# Fitting a minibinder to a thioredoxin domain

A protein surface that mixes nonpolar and charged side chains poses a double problem: a binder has to cover the greasy parts without stranding the charges away from water. That is the task on this mostly helical face of a thioredoxin domain-containing protein from Bacillaceae. All the structures and binding outcomes here come from computation, not measurement.

Target sequence: MNNQTTINKAIYTFTPLCGTCQLAGKMLDIAKEVLPNASLEKVNLNYAKELAEEYQIQSVPCLILIKDNQPIEKIYAFHSVPYLVDQLKRITE

Starting binder, 85 residues: DEEFSETKREIFIDAFIYLLELLKEDDGISEEKIRKFKEMFERAVERDDEEEWKKLIEEMQETLSDEAFSRFKKIIKKLFDFLNS

Backbone model:
Amino acid sequence: MNNQTTINKAIYTFTPLCGTCQLAGKMLDIAKEVLPNASLEKVNLNYAKELAEEYQIQSVPCLILIKDNQPIEKIYAFHSVPYLVDQLKRITE
Amino acid sequence: DEEFSETKREIFIDAFIYLLELLKEDDGISEEKIRKFKEMFERAVERDDEEEWKKLIEEMQETLSDEAFSRFKKIIKKLFDFLNS
Repeated sequence: MNNQTTINKAIYTFTPLCGTCQLAGKMLDIAKEVLPNASLEKVNLNYAKELAEEYQIQSVPCLILIKDNQPIEKIYAFHSVPYLVDQLKRITE
Repeated sequence: DEEFSETKREIFIDAFIYLLELLKEDDGISEEKIRKFKEMFERAVERDDEEEWKKLIEEMQETLSDEAFSRFKKIIKKLFDFLNS
């Protein structure tokens, strides 16, 4: 079944001067508490410009979902905590 | 703020109701009891009344196992911190 290394994770990208990133980040913290086993990494894009180019990130906040080594979605609208829990499930379960 | 598509209050209410629904699946709480919790929650929010919140939390503590209540309490603490931030 899993006879190879598989990467499943969510990457949350932000910058310190992004006003909406504070709220979005807090919503993700709550979602992560609901799914503590979810792999979530928070990245300050000011120090990771190569990441922005690689995934063609248009703005912050952005949540990148990686499933089976593939970026399956970039999320810019953080709608609700249940929505974020559902998104994290896609790369956790 | 509106372009973010949610206000803090709406996000809080939606998340709390969602967490109550999870009790049915995760902790075997009956649909009838979940409905009661939701009604108490809605009353507490509408009236903005600490006594209504206390009644809800006490009812949940009496209904849930110690483990389930501890887990739920941790998450809702983050929700209240979010609302008040």

Helices 1 and 4 of the binder face a nonpolar patch formed by the target's Leu23, Met27, Ile30, Val34, Val81, Pro82 and Val85, bordered by its Lys26 and Glu33. Each trial mutates the working design, meaning the best binder so far, and is compared with it.

## Trial 1: Ile11His/Ile75Leu

Ile11, in helix 1, rests on the target's Met27, and Ile75, in helix 4, on its Glu33 and Val34. What Ile11His/Ile75Leu produces is much weaker predicted binding, and the starting design stays. No reliable complex emerges. A polar imidazole may suit the methionine poorly, though the reshaped side chain at 75 could also matter.

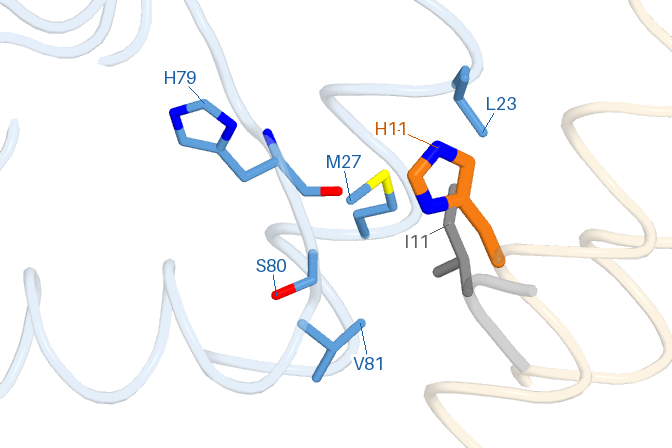
Ile11His near target Leu23, Met27 and Val81, with the old side chain gray, the new one orange and target residues blue. The close-ups each come from a single predicted structure, whose polar contacts are dashed; the description keeps to bonds found in a majority of the models.

## Trial 2: Phe4Leu/Tyr18Leu

In helix 1, Phe4 has no consistent partner, while Tyr18 lies over the target's Pro82 and Val85. The predicted outcome of Phe4Leu/Tyr18Leu is a loss of binding, so it is dropped. Leu4 grazes the target's Leu23, and Leu18 keeps the tyrosine's partners. Aromatic rings stack well on proline, which leucine may be unable to match.

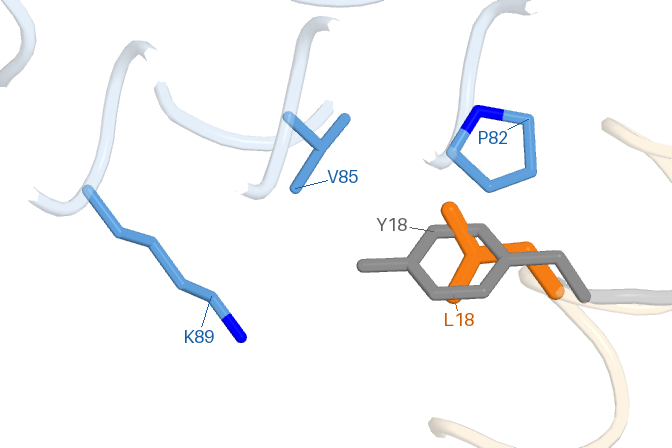
Tyr18Leu beside target Pro82, Val85 and Lys89.

## Trial 3: Leu79Ile/Ser85Gln

Leu79, in helix 4, meets the target's Ile30, and the terminal Ser85 hydrogen-bonds to its Lys26. Leu79Ile/Ser85Gln severely compromises predicted affinity and is discarded. Ile79 still reaches Ile30, but Gln85 lets go of the target. The binder shifts, bringing its Phe12 into the interface and parting its Phe82 from Ile30. Either the altered branching or the lost anchor could be responsible.

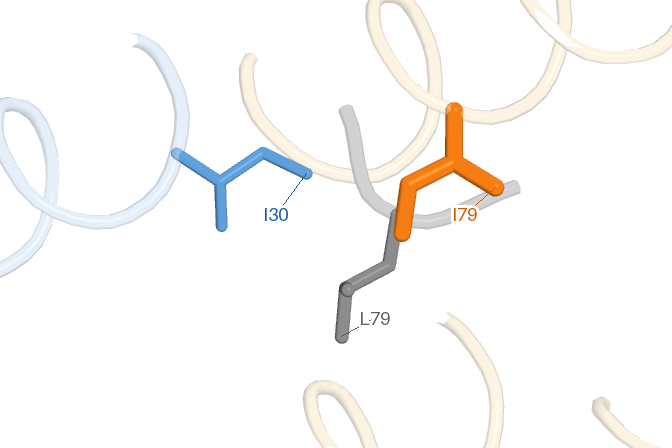
Leu79Ile beside target Ile30.

## Trial 4: Leu19Ala/Leu22Val

Both helix 1 leucines just brush the target's Val34. The Leu19Ala/Leu22Val variant is expected to bind worse and is set aside. Ala19 loses touch, while Val22 still skims Val34. Such marginal contacts explain little; the smaller side chains may instead loosen the binder's own core.

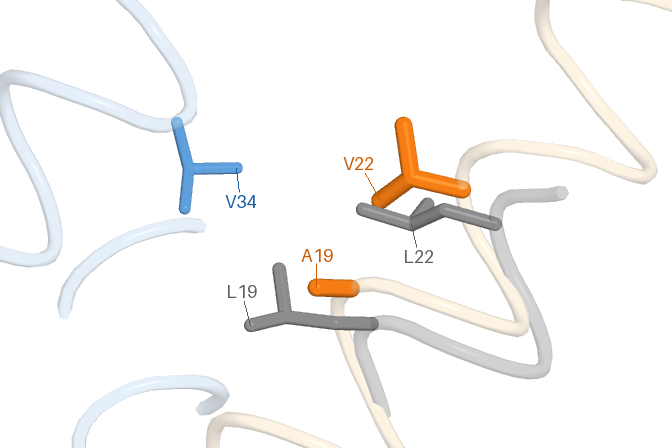
Leu22Val and Leu19Ala near target Val34.

## Trial 5: Phe4Met/Lys74Arg

Phe4 has no steady hold on the target, whereas Lys74, in helix 4, leans on the target's Glu33 and forms a salt bridge with it. Owing to Phe4Met/Lys74Arg, the modelled complex strengthens, and this becomes the working design. Met4 lightly touches the target's Leu23, and Arg74 keeps the salt bridge. A guanidinium group can engage both carboxylate oxygens, a plausible advantage, but the two mutations cannot be separated here.

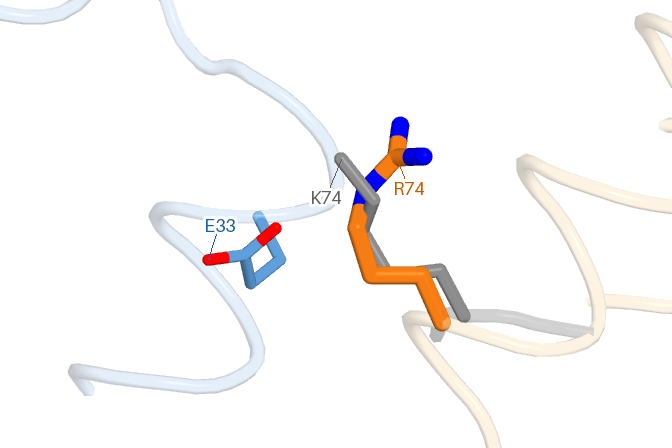
Lys74Arg beside target Glu33.

## Trial 6: Ile11Ala/Arg74Tyr

Ile11 covers the target's Met27, and Arg74 pairs with its Glu33. When Ile11Ala/Arg74Tyr is introduced, predicted binding declines steeply, and the pair is rejected. The binder finds no convincing placement, perhaps because it gives up nonpolar bulk on one helix and a complementary charge on the other.

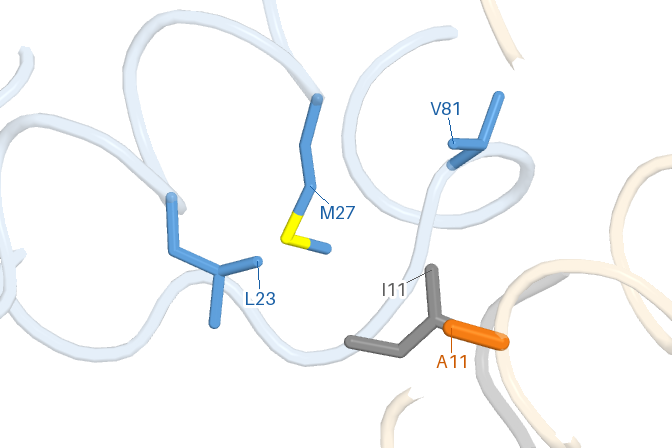
Ile11Ala, laid onto the earlier design's pose, near target Leu23, Met27 and Val81.

## Trial 7: Lys78Phe/Phe82Tyr

In helix 4, Lys78 now lies along the target's Glu33, and Phe82 spans its Leu23, Met27 and Ile30. Lys78Phe/Phe82Tyr produces far weaker computed binding and is not kept. Phe78 settles against the target's Lys26 and Ile30, Tyr82 only grazes Lys26, and the binder's Ser85 loses its hydrogen bond. The hydroxyl may resist burial in the nonpolar patch, or the two rings may compete for room.

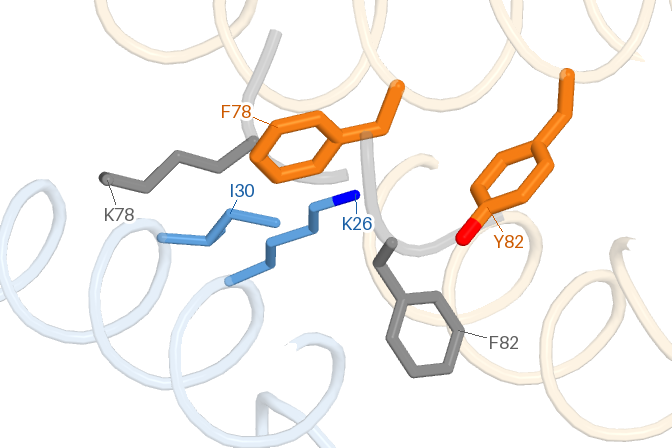
Phe82Tyr and Lys78Phe near target Lys26 and Ile30, with the old binder laid onto the new pose.

## Trial 8: Leu19Phe/Leu79Gln

Leu19 skims the target's Val34, and Leu79 sits on its Ile30. The computed outcome of Leu19Phe/Leu79Gln is a large loss, leaving the working design unchanged. Phe19 finds no lasting partner, Gln79 stays on Ile30, and the binder's Phe82 leaves the target's Met27. Burying an amide is probably costly, although isoleucine's poor showing at 79 suggests that shape may count too.

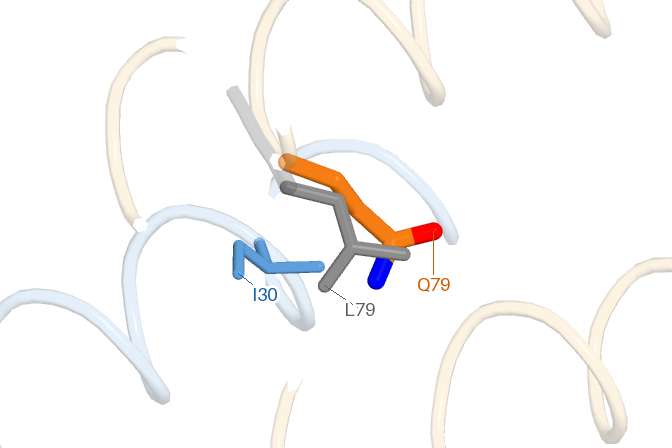
Leu79Gln beside target Ile30.

## Trial 9: Ala15Arg/Leu19Phe

Ala15, in helix 1, nestles against the target's Val81, a turn from Leu19 and its faint contact with the target's Val34. Ala15Arg/Leu19Phe badly compromises modelled affinity and is abandoned. No dependable arrangement appears. Arginine likely brings too much bulk and charge to a snug spot, but Phe19 also features in the previous large loss.

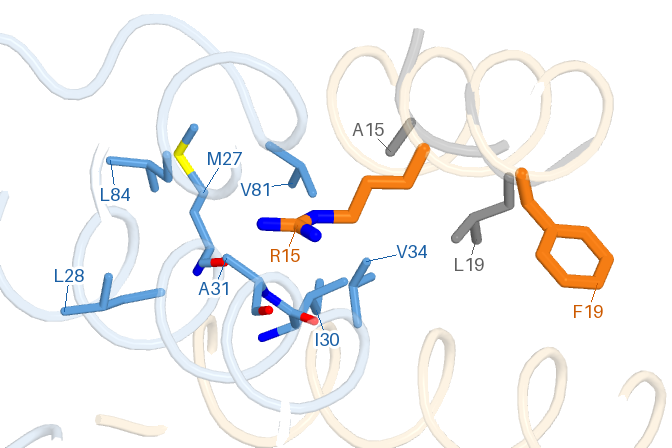
Ala15Arg and Leu19Phe, laid onto the earlier design's pose, near target Met27, Ile30, Val34 and Val81.

## Trial 10: Tyr18Glu/Arg74Lys

Tyr18 covers the target's Pro82 and Val85, while Arg74 bridges to its Glu33. The Tyr18Glu/Arg74Lys variant is predicted to bind much worse and goes no further. Its placement is uncertain. Since the starting design accommodates Lys74, suspicion falls mainly on Glu18, which offers a carboxylate to a nonpolar surface.

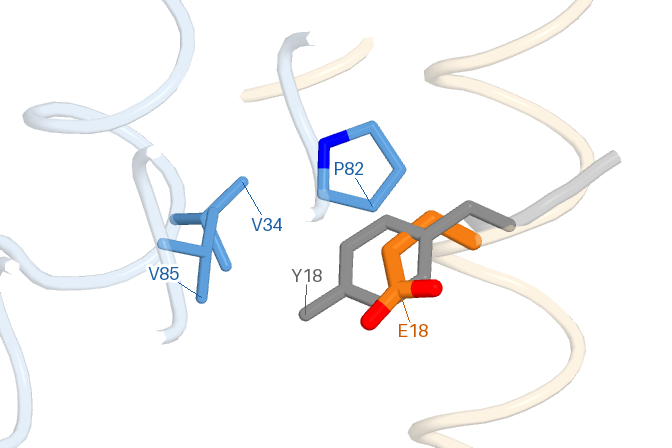
Tyr18Glu near target Val34, Pro82 and Val85.

## Trial 11: Lys8Ile/Ile11Ser

In helix 1, Lys8 rests on the target's Leu23, and Ile11 on its Met27. With Lys8Ile/Ile11Ser, the modelled complex weakens, so the working design stands. Ile8 meets the target's Leu23 and Lys26, while Ser11 only brushes its Met27, Ile30 and Val81. The binder shifts, and its Ala15 leaves Val81. New contacts from the binder's Met4, Thr7 and Phe12 may partly offset the missing bulk at 11.

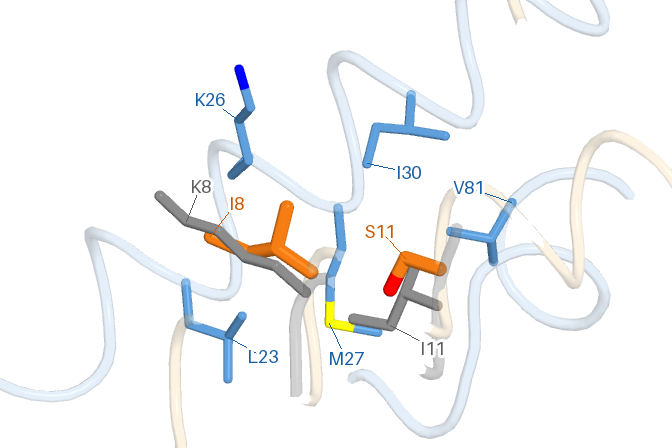
Ile11Ser and Lys8Ile near target Leu23, Lys26 and Met27, with the old binder laid onto the new pose.

## Trial 12: Leu22Phe/Phe82Met

Leu22 just reaches the target's Val34, and Phe82 covers its Leu23, Met27 and Ile30. When Leu22Phe/Phe82Met enters the working design, predicted binding holds about steady, and the pair is not adopted. Phe22 presses on Val34, while the binder's Ile75 leaves it. Met82 trades Met27 for the target's Lys26, and the binder's Ser85 loses its hydrogen bond. Gains and losses may cancel, and a ring at 82 appears dispensable.

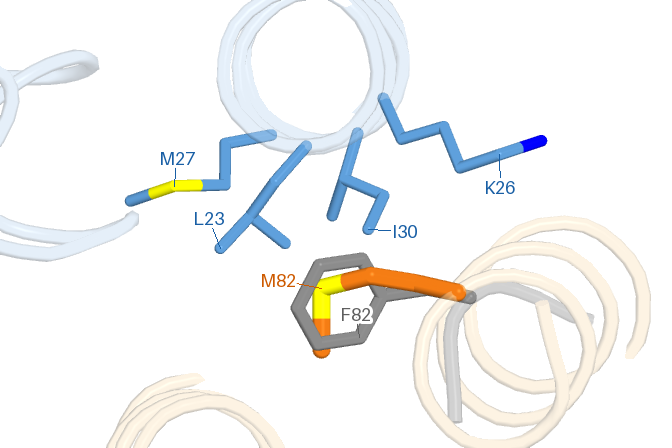
Phe82Met among target Leu23, Lys26, Met27 and Ile30.

## Trial 13: Ile11Leu/Phe82Tyr

Ile11 and Phe82 both touch the target's Met27, with Phe82 also reaching its Leu23 and Ile30. What Ile11Leu/Phe82Tyr produces is much weaker predicted binding, and it is discarded. No trustworthy complex forms. Tyr82 again accompanies a large loss, which points to its hydroxyl, though position 11 may also need isoleucine's particular shape.

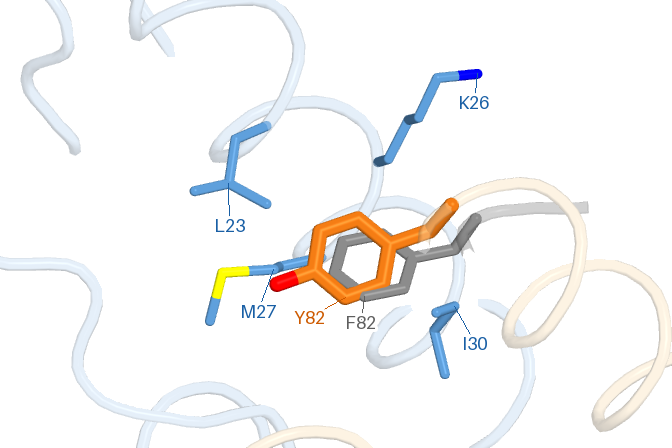
Phe82Tyr among target Leu23, Lys26, Met27 and Ile30.

## Trial 14: Tyr18Asn/Lys78Glu

Tyr18 lies on the target's Pro82 and Val85, and Lys78 against its Glu33. The expected outcome of Tyr18Asn/Lys78Glu is a large loss of binding, so neither is retained. The binder has no well-defined position. Asparagine presumably covers too little nonpolar surface, and Glu78 may repel Glu33.

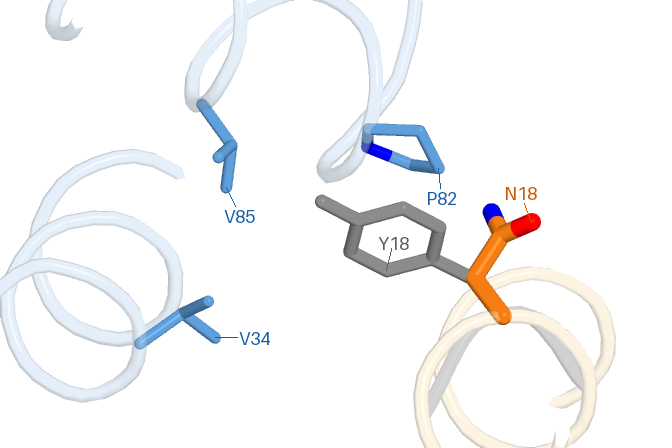
Tyr18Asn, laid onto the earlier design's pose, near target Val34, Pro82 and Val85.

## Trial 15: Ala15Val/Phe82Leu

Ala15 meets the target's Val81, and Phe82 its Leu23, Met27 and Ile30. Ala15Val/Phe82Leu compromises predicted affinity and is dropped. Val15 stays on Val81. Leu82 lies against the target's Lys26, Asp29 and Ile30, with a backbone hydrogen bond to Lys26, but misses Leu23 and Met27. The binder's Lys8 also leaves Leu23 and approaches the like-charged Lys26. Poorer nonpolar cover and repulsion may outweigh the added hydrogen bonding.

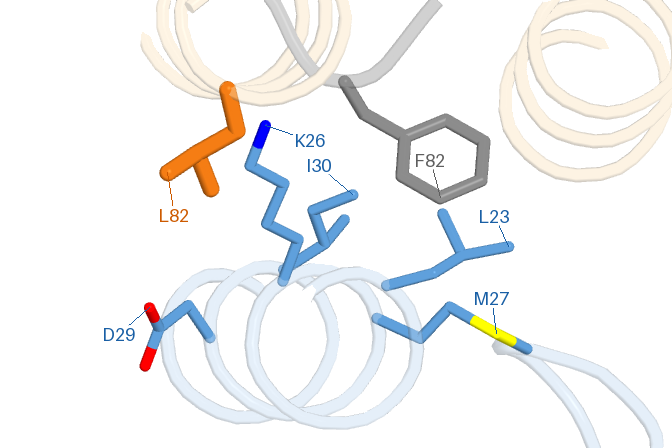
Phe82Leu near target Leu23, Lys26, Asp29 and Ile30.

## Trial 16: Tyr18Pro/Lys78Met

Tyr18 shields the target's Pro82 and Val85, while Lys78 flanks its Glu33. The Tyr18Pro/Lys78Met variant is computed to bind far worse and is rejected. No credible binding mode remains. Proline removes the aromatic ring and probably distorts helix 1, so little can be concluded about Met78.

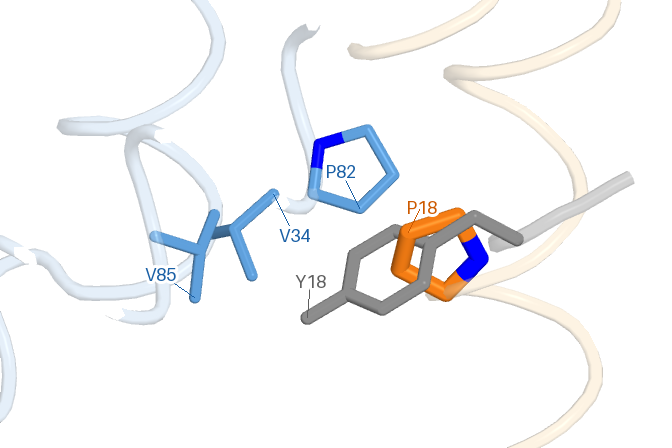
Tyr18Pro, laid onto the earlier design's pose, near target Val34, Pro82 and Val85.

## Trial 17: Lys78Leu/Phe82Ile

Lys78 runs beside the target's Glu33, and Phe82 sits over its Leu23, Met27 and Ile30. Owing to Lys78Leu/Phe82Ile, the predicted complex strengthens, and both mutations are kept. Leu78 turns to Ile30, Ile82 meets the target's Leu23, Lys26 and Ile30, and the binder's Ile11 adds Leu23. Together the compact aliphatic side chains may enclose Ile30 well enough to offset the loss of Ser85's hydrogen bond and of Ile75's contact with the target's Val34.

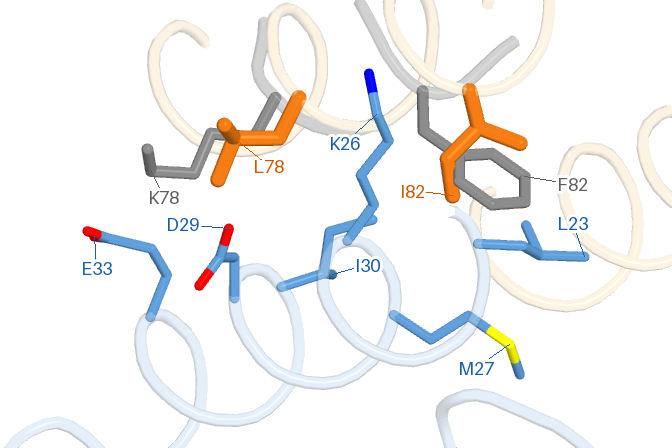
Phe82Ile and Lys78Leu near target Leu23, Lys26, Ile30 and Glu33.

## What the target wants

The best design overall is Phe4Met/Lys74Arg/Lys78Leu/Phe82Ile, which has a confidently modelled interface and is predicted to bind better than the start.

Final binder: DEEMSETKREIFIDAFIYLLELLKEDDGISEEKIRKFKEMFERAVERDDEEEWKKLIEEMQETLSDEAFSRFKRIIKLLFDILNS

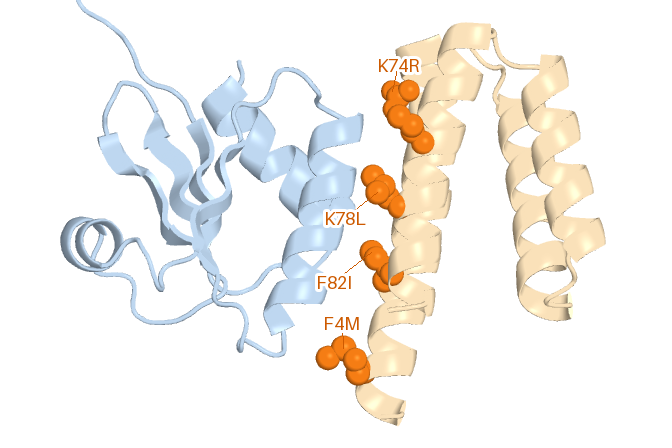
The final complex, with the target pale blue, the binder pale orange and the side chains that differ from the start as orange spheres.

Because the mutations come in pairs, preferences at single positions remain inferences. On helix 1, the predictions favor Ile11 over the target's Leu23 and Met27, a small Ala15 against its Val81, and an aromatic Tyr18 across its Pro82 and Val85. The binder's Lys8 adds cover for Leu23.

On helix 4, they favor aliphatic side chains, Leu78, Leu79 and Ile82, around the target's Ile30, with position 82 also reaching its Leu23. The target's Glu33 is best served by a positive charge at 74, here arginine, with Ile75 alongside. The hydrogen bond from the binder's Ser85 appears expendable.

The predictions argue against polar or small replacements at 11 and 18, proline in helix 1, extra bulk at 15, replacing Leu19 or Leu79, an acid at 78 and tyrosine at 82. Even conservative swaps accompany predicted losses, so this surface seems to ask for a close fit as well as nonpolar character.